A helical minibinder against a fungal Nudix domain-containing protein

The binder covered a surface formed mainly by two helices near the C-terminus of a Nudix domain-containing protein from Sordariomycetes, where exposed hydrophobic side chains lay beside several lysines. All structures and effects described here were computed, with each design judged by its predicted interface rather than by experiment.

Target sequence: MHPSFLSLAACFVLAVGANPVKPGSVDEGGSRSRCGVVAFEGNGKVWMVHSKADGLILPKGGYDSDKDSNMEDCVVREAKEEAGVDVIRSSIVALSVDDGSVHWFKCKVSGHGTRTDASLEGRKPPRALPVADAMTELKKDSKGKKKGMQKALKAATK

Starting binder: NREEILRRMLERARRMKNEKLIRMIRRAQGASGEEFEDIMFDLLWEIAEIRAEESTEDIEELARLYNELYAQ

Folding the sequences together gives this model.
């Protein structure tokens, strides 16, 4: 059976490694699902990643049943792979955001870890931005593709 | 520090003649705890809306001050 990852982060699917990702990633609701994360740095900044199509966005990617036992596993994995940050697992909180198959969470990152540059295959490195600047980047959304992220960031600052 | 930052933010909102921002910031000056957090929540969105329409010196400084306030 072919892996069915709905992640558009092909760079996440190991653009360098080309390792296959297991098909059939599905949340407990039976829908193909993705996790998205508002990952806070200890100084009130939010980790963002570069999308080739959409500029700066929040990290998100497909649930992977090979690697994830729950959505928190997805958050930890995607934050590390997309933004190169280590999340504090006990800080993961689900956000009440309606964004289709994307389930949004907020979390805190380790304040002491070395940030690994996740710039793979020519992508710009992830950036931690102050909250107002992160929201400004998310509002650069002429195609309407960042509405869920805007809602997630807003919900996460409360 | 909060009081000083809010005073600077109010000054910028007044230079912009933005009554909505003025009201929100003045409410924040009189708030604490959960009420203050609710106002910060609304300010974030409003600042972003204004920046998306027009990037002036005043709104950019207001955003910088917001970030400083949030990091408290």
């Amino acid at each position: 059976m072919h892996p069915s990852f709905l992640s558009l982060a092909a760079c996440f699917v190991l653009a360098v490694g080309a390792n296959p990702v297991k098909p059939g990633s599905v949340d407990e609701g039976g829908s193909r699902s993705r996790c998205g994360v508002v990952a806070f740095e200890g100084n009130g900044k939010v980790w963002m990643v570069h999308s080739k199509a959409d500029g700066l966005i929040l990290p998100k990617g497909g649930y992977d049943s090979d690697k994830d036992s729950n959505m928190e596993d997805c958050v930890v994995r995607e934050a590390k792979e997309e933004a190169g940050v280590d999340v504090i697992r006990s800080s993961i909180v689900a956000l009440s955001v309606d964004d289709g198959s994307v389930h949004w969470f907020k979390c805190k990152v380790s304040g002491h870890g070395t940030r690994t540059d996740a710039s793979l295959e020519g992508r710009k490195p992830p950036r931690a931005l102050p909250v107002a600047d992160a929201m400004t980047e998310l509002k650069k959304d002429s195609k309407g593709k960042k509405k869920g992220m805007q809602k997630a960031l807003k919900a996460a600052t409360k | 520090n909060r009081e000083e930052i809010l005073r600077r933010m109010l000054e910028r909102a007044r230079r912009m003649k933005n009554e909505k921002l003025i009201r929100m910031i003045r409410r924040a000056q009189g708030a604490s705890g959960e009420e203050f957090e609710d106002i910060m929540f609304d300010l974030l969105w409003e600042i972003a809306e204004i920046r998306a329409e027009e990037s002036t010196e005043d709104i950019e400084e207001l955003a910088r001050l917001y970030n400083e306030l949030y990091a408290q």

The binder's third helix lay across the target's Met135, Lys139, Lys154 and Lys158, while its fourth met Pro130, Val131 and Ala132. Every edit was to the binder, and residues numbered above 100 always belong to the target. Each mutant was compared with the parent, the best design up to that point.

1. Alanine 52, a third-helix residue with no steady target contact, was changed to valine. The modelled interface improved greatly, and this mutant became the parent. Val52 packed against Thr136 and Lys139, and the binder's Asp42 gained a salt bridge to Lys154. The two extra methyl groups probably filled space that alanine could not reach.

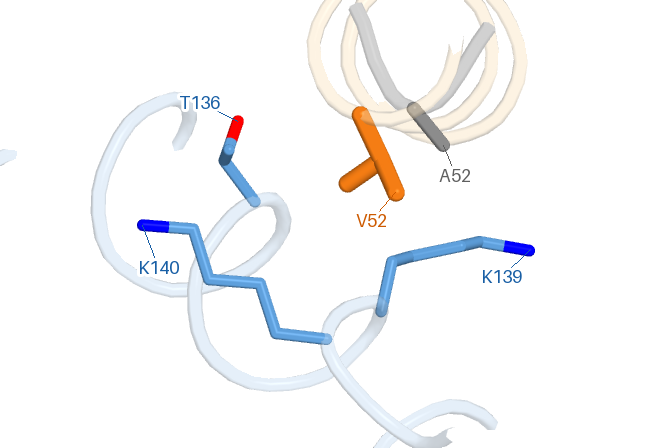
Alanine 52 to valine beside Thr136, Lys139 and Lys140, with the old side chain gray, the new one orange and target residues blue. These views use one predicted model apiece and draw its polar contacts as dashes; the discussion ignores those that don't recur across predictions.

2. Tryptophan 45 to glutamate was paired with asparagine 67 to arginine. The tryptophan had rested on Lys139, Gln150 and Lys154; the asparagine, in the fourth helix, had hydrogen-bonded to the backbone of Val131 and Ala132. The mutant ranked far lower. Glu45 formed salt bridges with both lysines and Arg67 with Asp133, but the backbone bonds vanished, as did one from the binder's Arg51. The new charge pairs may not have repaid that loss.

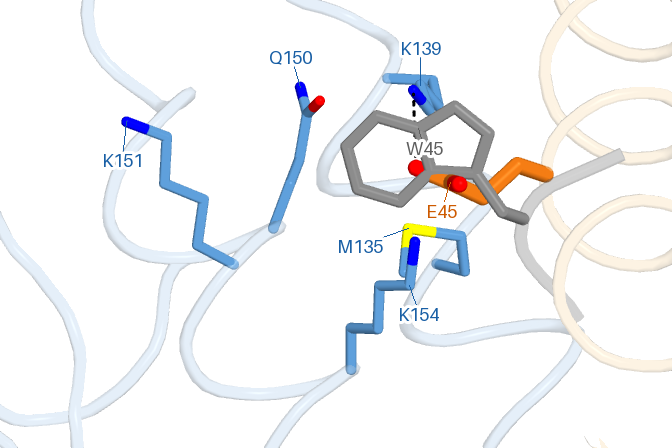
Tryptophan 45 to glutamate, with the target's Lys139, Gln150 and Lys154.

3. Arginine 51 became lysine and tyrosine 70 became arginine. Arg51 had bonded to Asp133, Thr136 and the Ala132 backbone, while Tyr70 had lain against the target's Gly44, Val131 and Thr157. A large predicted loss followed, and the binder could not be placed reliably. Lysine offers fewer hydrogen-bonding options than arginine, and a charge may suit the tyrosine's largely nonpolar site poorly; either could have been responsible.

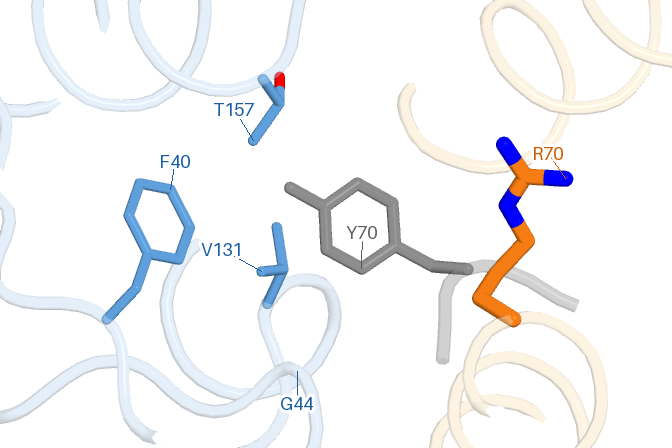
Tyrosine 70 to arginine, with the target's Phe40, Gly44, Val131 and Thr157.

4. Arginine 51 to alanine was combined with tyrosine 66 to lysine, altering the same polar network and a fourth-helix contact with Val131. This mutant came out far behind in the prediction, with no dependable binding arrangement. Alanine cannot make the arginine's bonds, and lysine presumably covers a valine less well than a ring does, but the two effects were not separated.

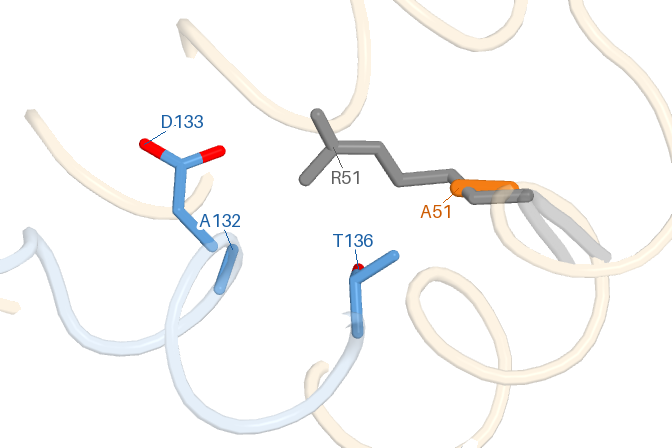
Arginine 51 to alanine, overlaid on the parent's pose near Ala132, Asp133 and Thr136.

5. Tyrosine 66, the binder's contact with Val131, was changed on its own to asparagine. The modelled interface deteriorated sharply. Asn66 only grazed Ala132, and contacts made by the binder's Asp42, Val52 and Tyr70 also disappeared. The ring seemed to help seat the binder as a whole.

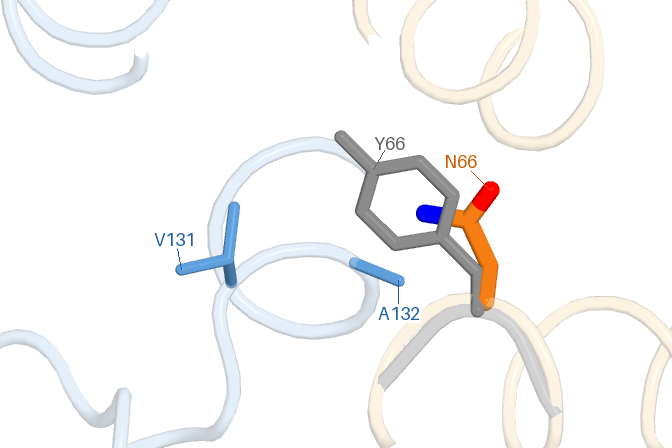
Tyrosine 66 to asparagine, near the target's Val131 and Ala132.

6. Alanine 48, tucked against Met135 and Lys139, became glutamate, and alanine 63, which brushed Ala132, became glycine. The pair ranked much lower, and the binder's position became uncertain. Glutamate may have been too large and polar beside the methionine, while glycine may have loosened the fourth helix.

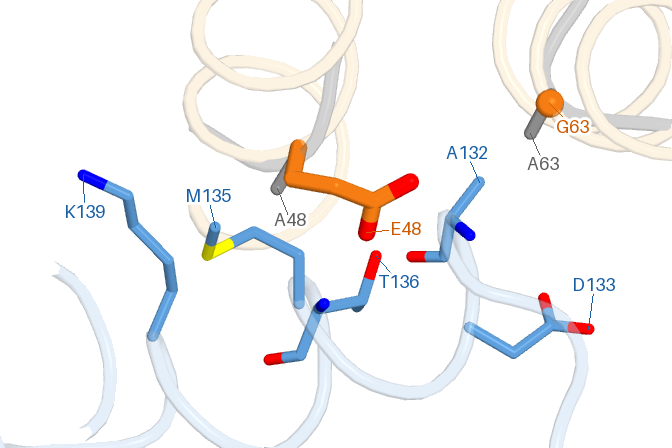
Alanine 48 to glutamate and alanine 63 to glycine, overlaid on the parent's pose near Ala132, Met135 and Lys139.

7. Alanine 48 to glutamate was next joined by arginine 51 to leucine, changing neighbouring helical turns that faced Met135 and Asp133. The mutant was predicted to bind far more weakly and had no trustworthy pose. Leucine cannot pair with an aspartate, so the loss need not have come from the glutamate alone.

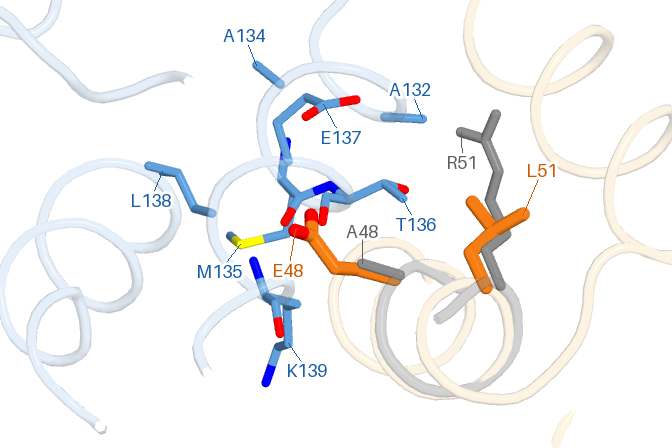
Alanine 48 to glutamate and arginine 51 to leucine, overlaid on the parent's pose along the target's Ala132 to Lys139.

8. Glutamate 37, in faint contact with Lys158, became glutamine, and asparagine 67, bonded to the target backbone, became aspartate. The result was a predicted loss. Gln37 made no lasting contact. Asp67 kept the backbone bonds but sat close to Asp133, where repulsion between like charges was a plausible cost, and the binder's Tyr66 left Val131.

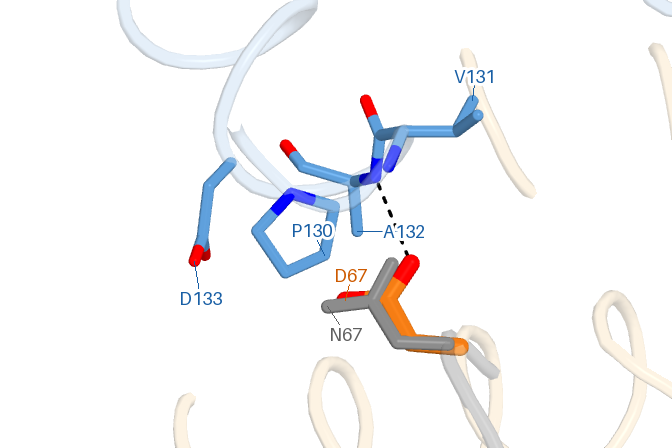
Asparagine 67 to aspartate, with the target's Pro130, Val131, Ala132 and Asp133.

9. Leucine 44 of the binder, which packed on Ala132, Met135 and Thr157, was changed to isoleucine. The mutant fell far behind in the prediction. Ile44 reached Val131 but gave up Thr157, and the binder's Val52 parted from Thr136. Since the two side chains are the same size, branching nearer the backbone probably spoiled the fit.

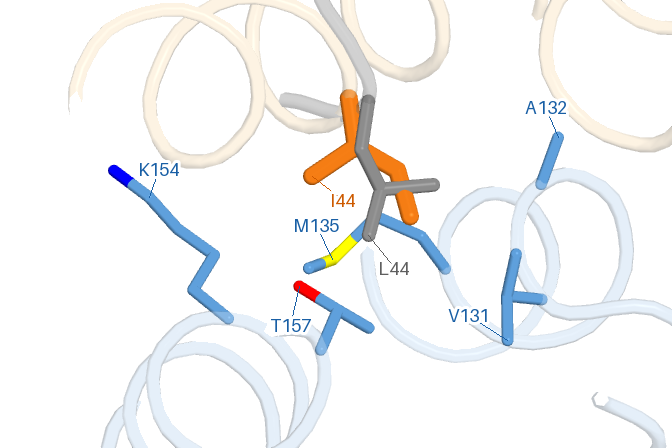
Leucine 44 to isoleucine, among the target's Val131, Ala132, Met135 and Thr157.

10. The same leucine 44 became phenylalanine, together with glutamate 37 to glutamine at the edge near Lys158. This mutant ranked lower. Phe44 kept the leucine's partners and added Val131 and Leu153, so its contacts did not explain the result. The ring may have been crowded, or removing a negative charge near Lys158 may have mattered.

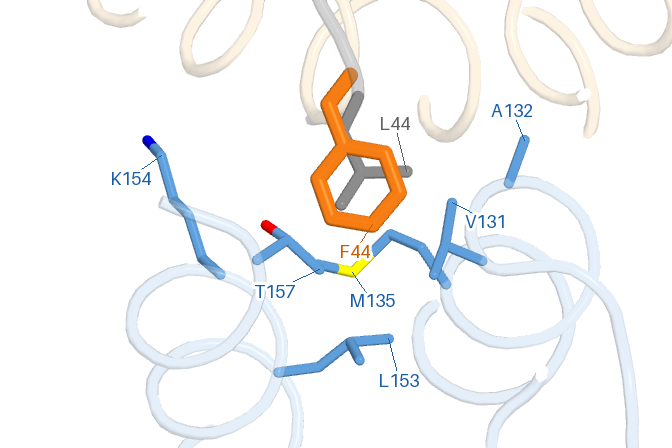
Leucine 44 to phenylalanine, among the target's Val131, Met135, Leu153 and Thr157.

11. Arginine 51, partner of Ala132, Asp133 and Thr136, was changed alone to valine. The predicted loss was large. Val51 still packed on Thr136, but the salt bridge and both hydrogen bonds were gone. This single edit suggested that the arginine's polar head mattered, consistent with the earlier lysine, alanine and leucine mutants.

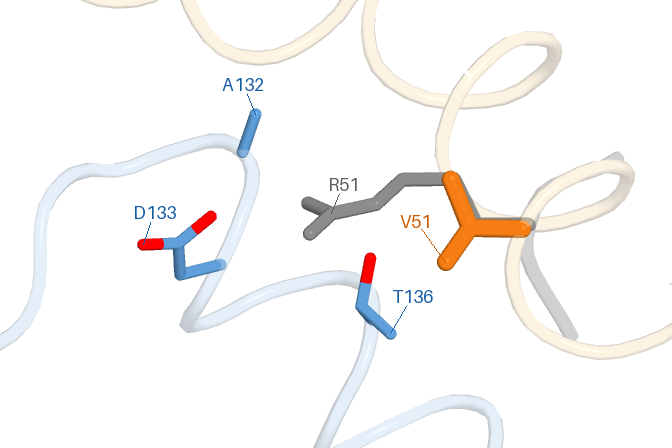
Arginine 51 to valine, facing the target's Ala132, Asp133 and Thr136.

12. Tryptophan 45 to tyrosine was paired with glutamate 49 to phenylalanine. Both old residues had touched Lys139, the glutamate through a salt bridge. The modelled interface deteriorated markedly. Tyr45 lay on Met135, Lys139 and Lys154, whereas Phe49 found no stable partner. Leaving Lys139 without its counter-charge was a likely contributor.

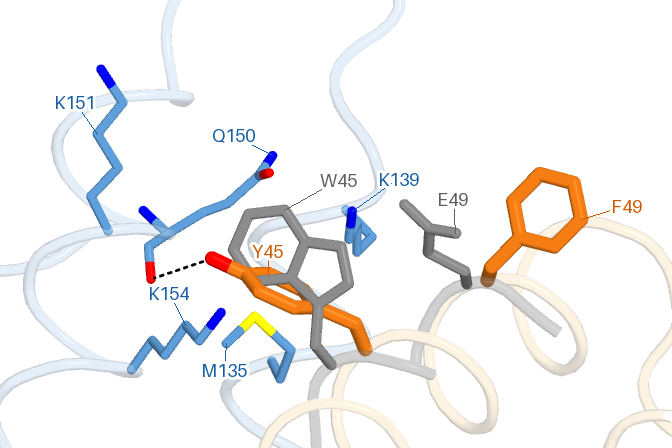
Tryptophan 45 to tyrosine and glutamate 49 to phenylalanine, near Met135, Lys139 and Lys154.

13. Alanine 48, against Met135 and Lys139, became isoleucine, and alanine 71, which skimmed the target's Asn43, became leucine. The mutant ranked far lower. Ile48 kept the same partners and Leu71 packed on Asn43, but the binder's Leu44 lost Met135 and its Asp42 lost Lys154. Added bulk at either site may have wedged the surfaces apart.

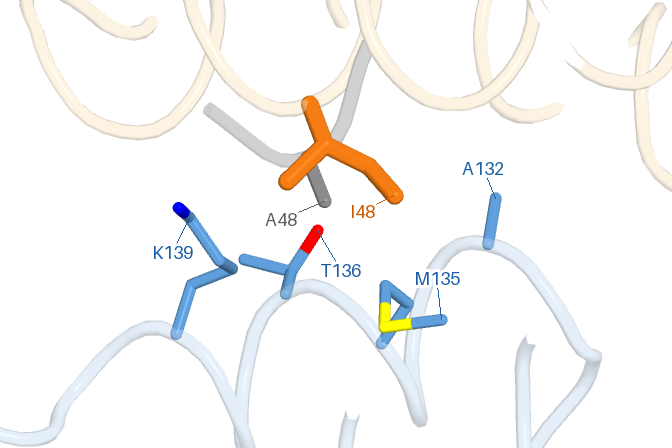
Alanine 48 to isoleucine, against the target's Met135, Thr136 and Lys139.

14. Tryptophan 45, lying on Lys139, Gln150 and Lys154, became glutamate, and glutamate 49, paired with Lys139, became aspartate. The mutant came out ahead in the prediction and became the parent. Glu45 bridged both lysines, Asp49 kept its salt bridge, and the binder's Ala48 gained Thr136. Acidic side chains appeared to suit this basic patch. In hindsight, Arg67 was the likelier liability in mutant 2, although Asp49 also distinguished the two designs.

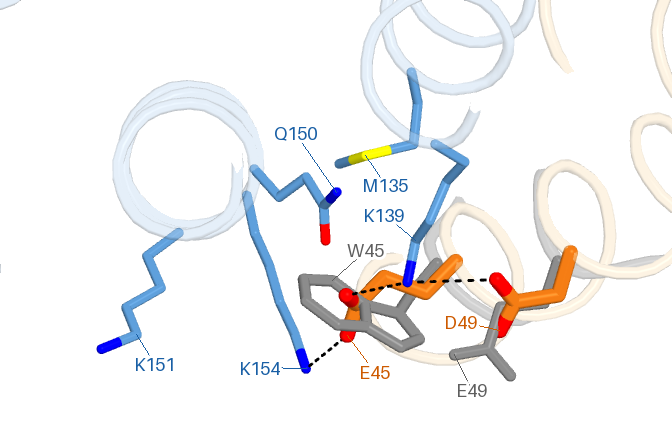
Tryptophan 45 to glutamate and glutamate 49 to aspartate, near Lys139, Gln150 and Lys154.

15. Glutamate 37, just touching Lys158, became asparagine, and phenylalanine 41, resting on Lys154, Thr157 and Lys158, became alanine. This mutant was predicted to bind more tightly, and both edits were carried forward. Asn37 packed on Lys158, Ala41 still met both lysines, and the binder's Leu44 and Glu45 gained Thr157 and Met135, respectively. Smaller side chains may have let the helix settle closer, though neither edit was tested alone.

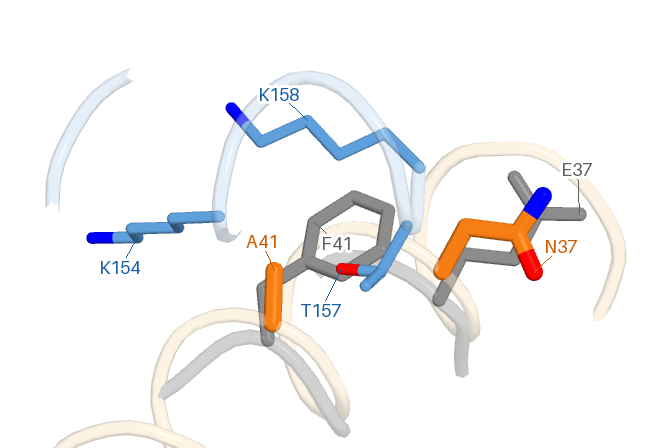
Phenylalanine 41 to alanine and glutamate 37 to asparagine, beside Lys154, Thr157 and Lys158.

16. Glutamate 45 to glutamine was combined with tyrosine 70 to lysine. The glutamate had bridged Lys139 and Lys154, and the tyrosine had covered the target's Phe40, Gly44, Val131 and Thr157. A large predicted loss resulted. The binder shifted, leaving Gln45 without a steady contact and Lys70 scarcely reaching the target's Gly44. The missing charge, the missing ring or both could have displaced it.

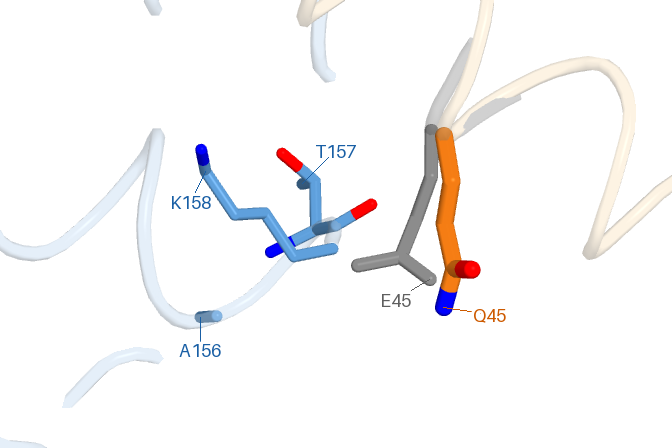
Glutamate 45 to glutamine, with the parent overlaid on the new pose near Ala156, Thr157 and Lys158.

Mutant 15 was the best design overall and ranked far above the start, with a confidently predicted interface. It carried alanine 52 to valine, tryptophan 45 to glutamate, glutamate 49 to aspartate, glutamate 37 to asparagine and phenylalanine 41 to alanine.

Final binder: NREEILRRMLERARRMKNEKLIRMIRRAQGASGEEFNDIMADLLEEIADIRVEESTEDIEELARLYNELYAQ

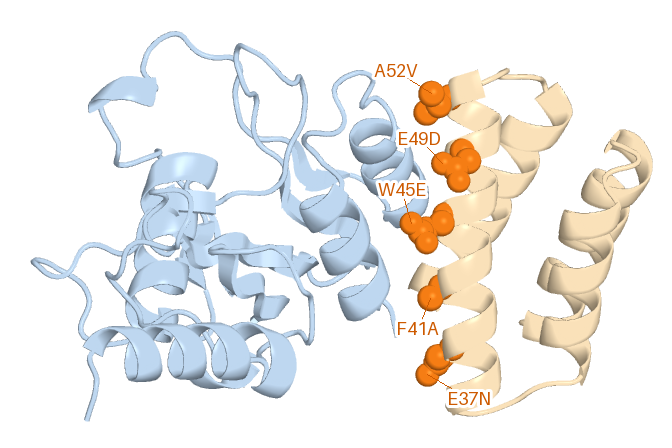
The final complex, with the target pale blue, the binder pale orange and the side chains that differ from the start as orange spheres.

Against this target, the predictions favored a closely fitted nonpolar centre bordered by matched charges. Single edits supported four binder residues: Leu44 against Met135 and Thr157, Arg51 bonded to Ala132, Asp133 and Thr136, Val52 against Thr136 and Lys139, and Tyr66 over Val131. Paired edits suggested keeping Ala48 small, Asn67 neutral and bonded to the target backbone, and Tyr70 aromatic. The target's lysines were best met by acids at binder positions 45 and 49, alongside the unedited Asp38 and Asp42, with compact residues at 37 and 41.

The predictions disfavored isoleucine at binder position 44 and any replacement tried for Arg51 or Tyr66. Less certainly, they argued against bulk at 48, charge at 67 or 70, and removing an acid that faced Lys139.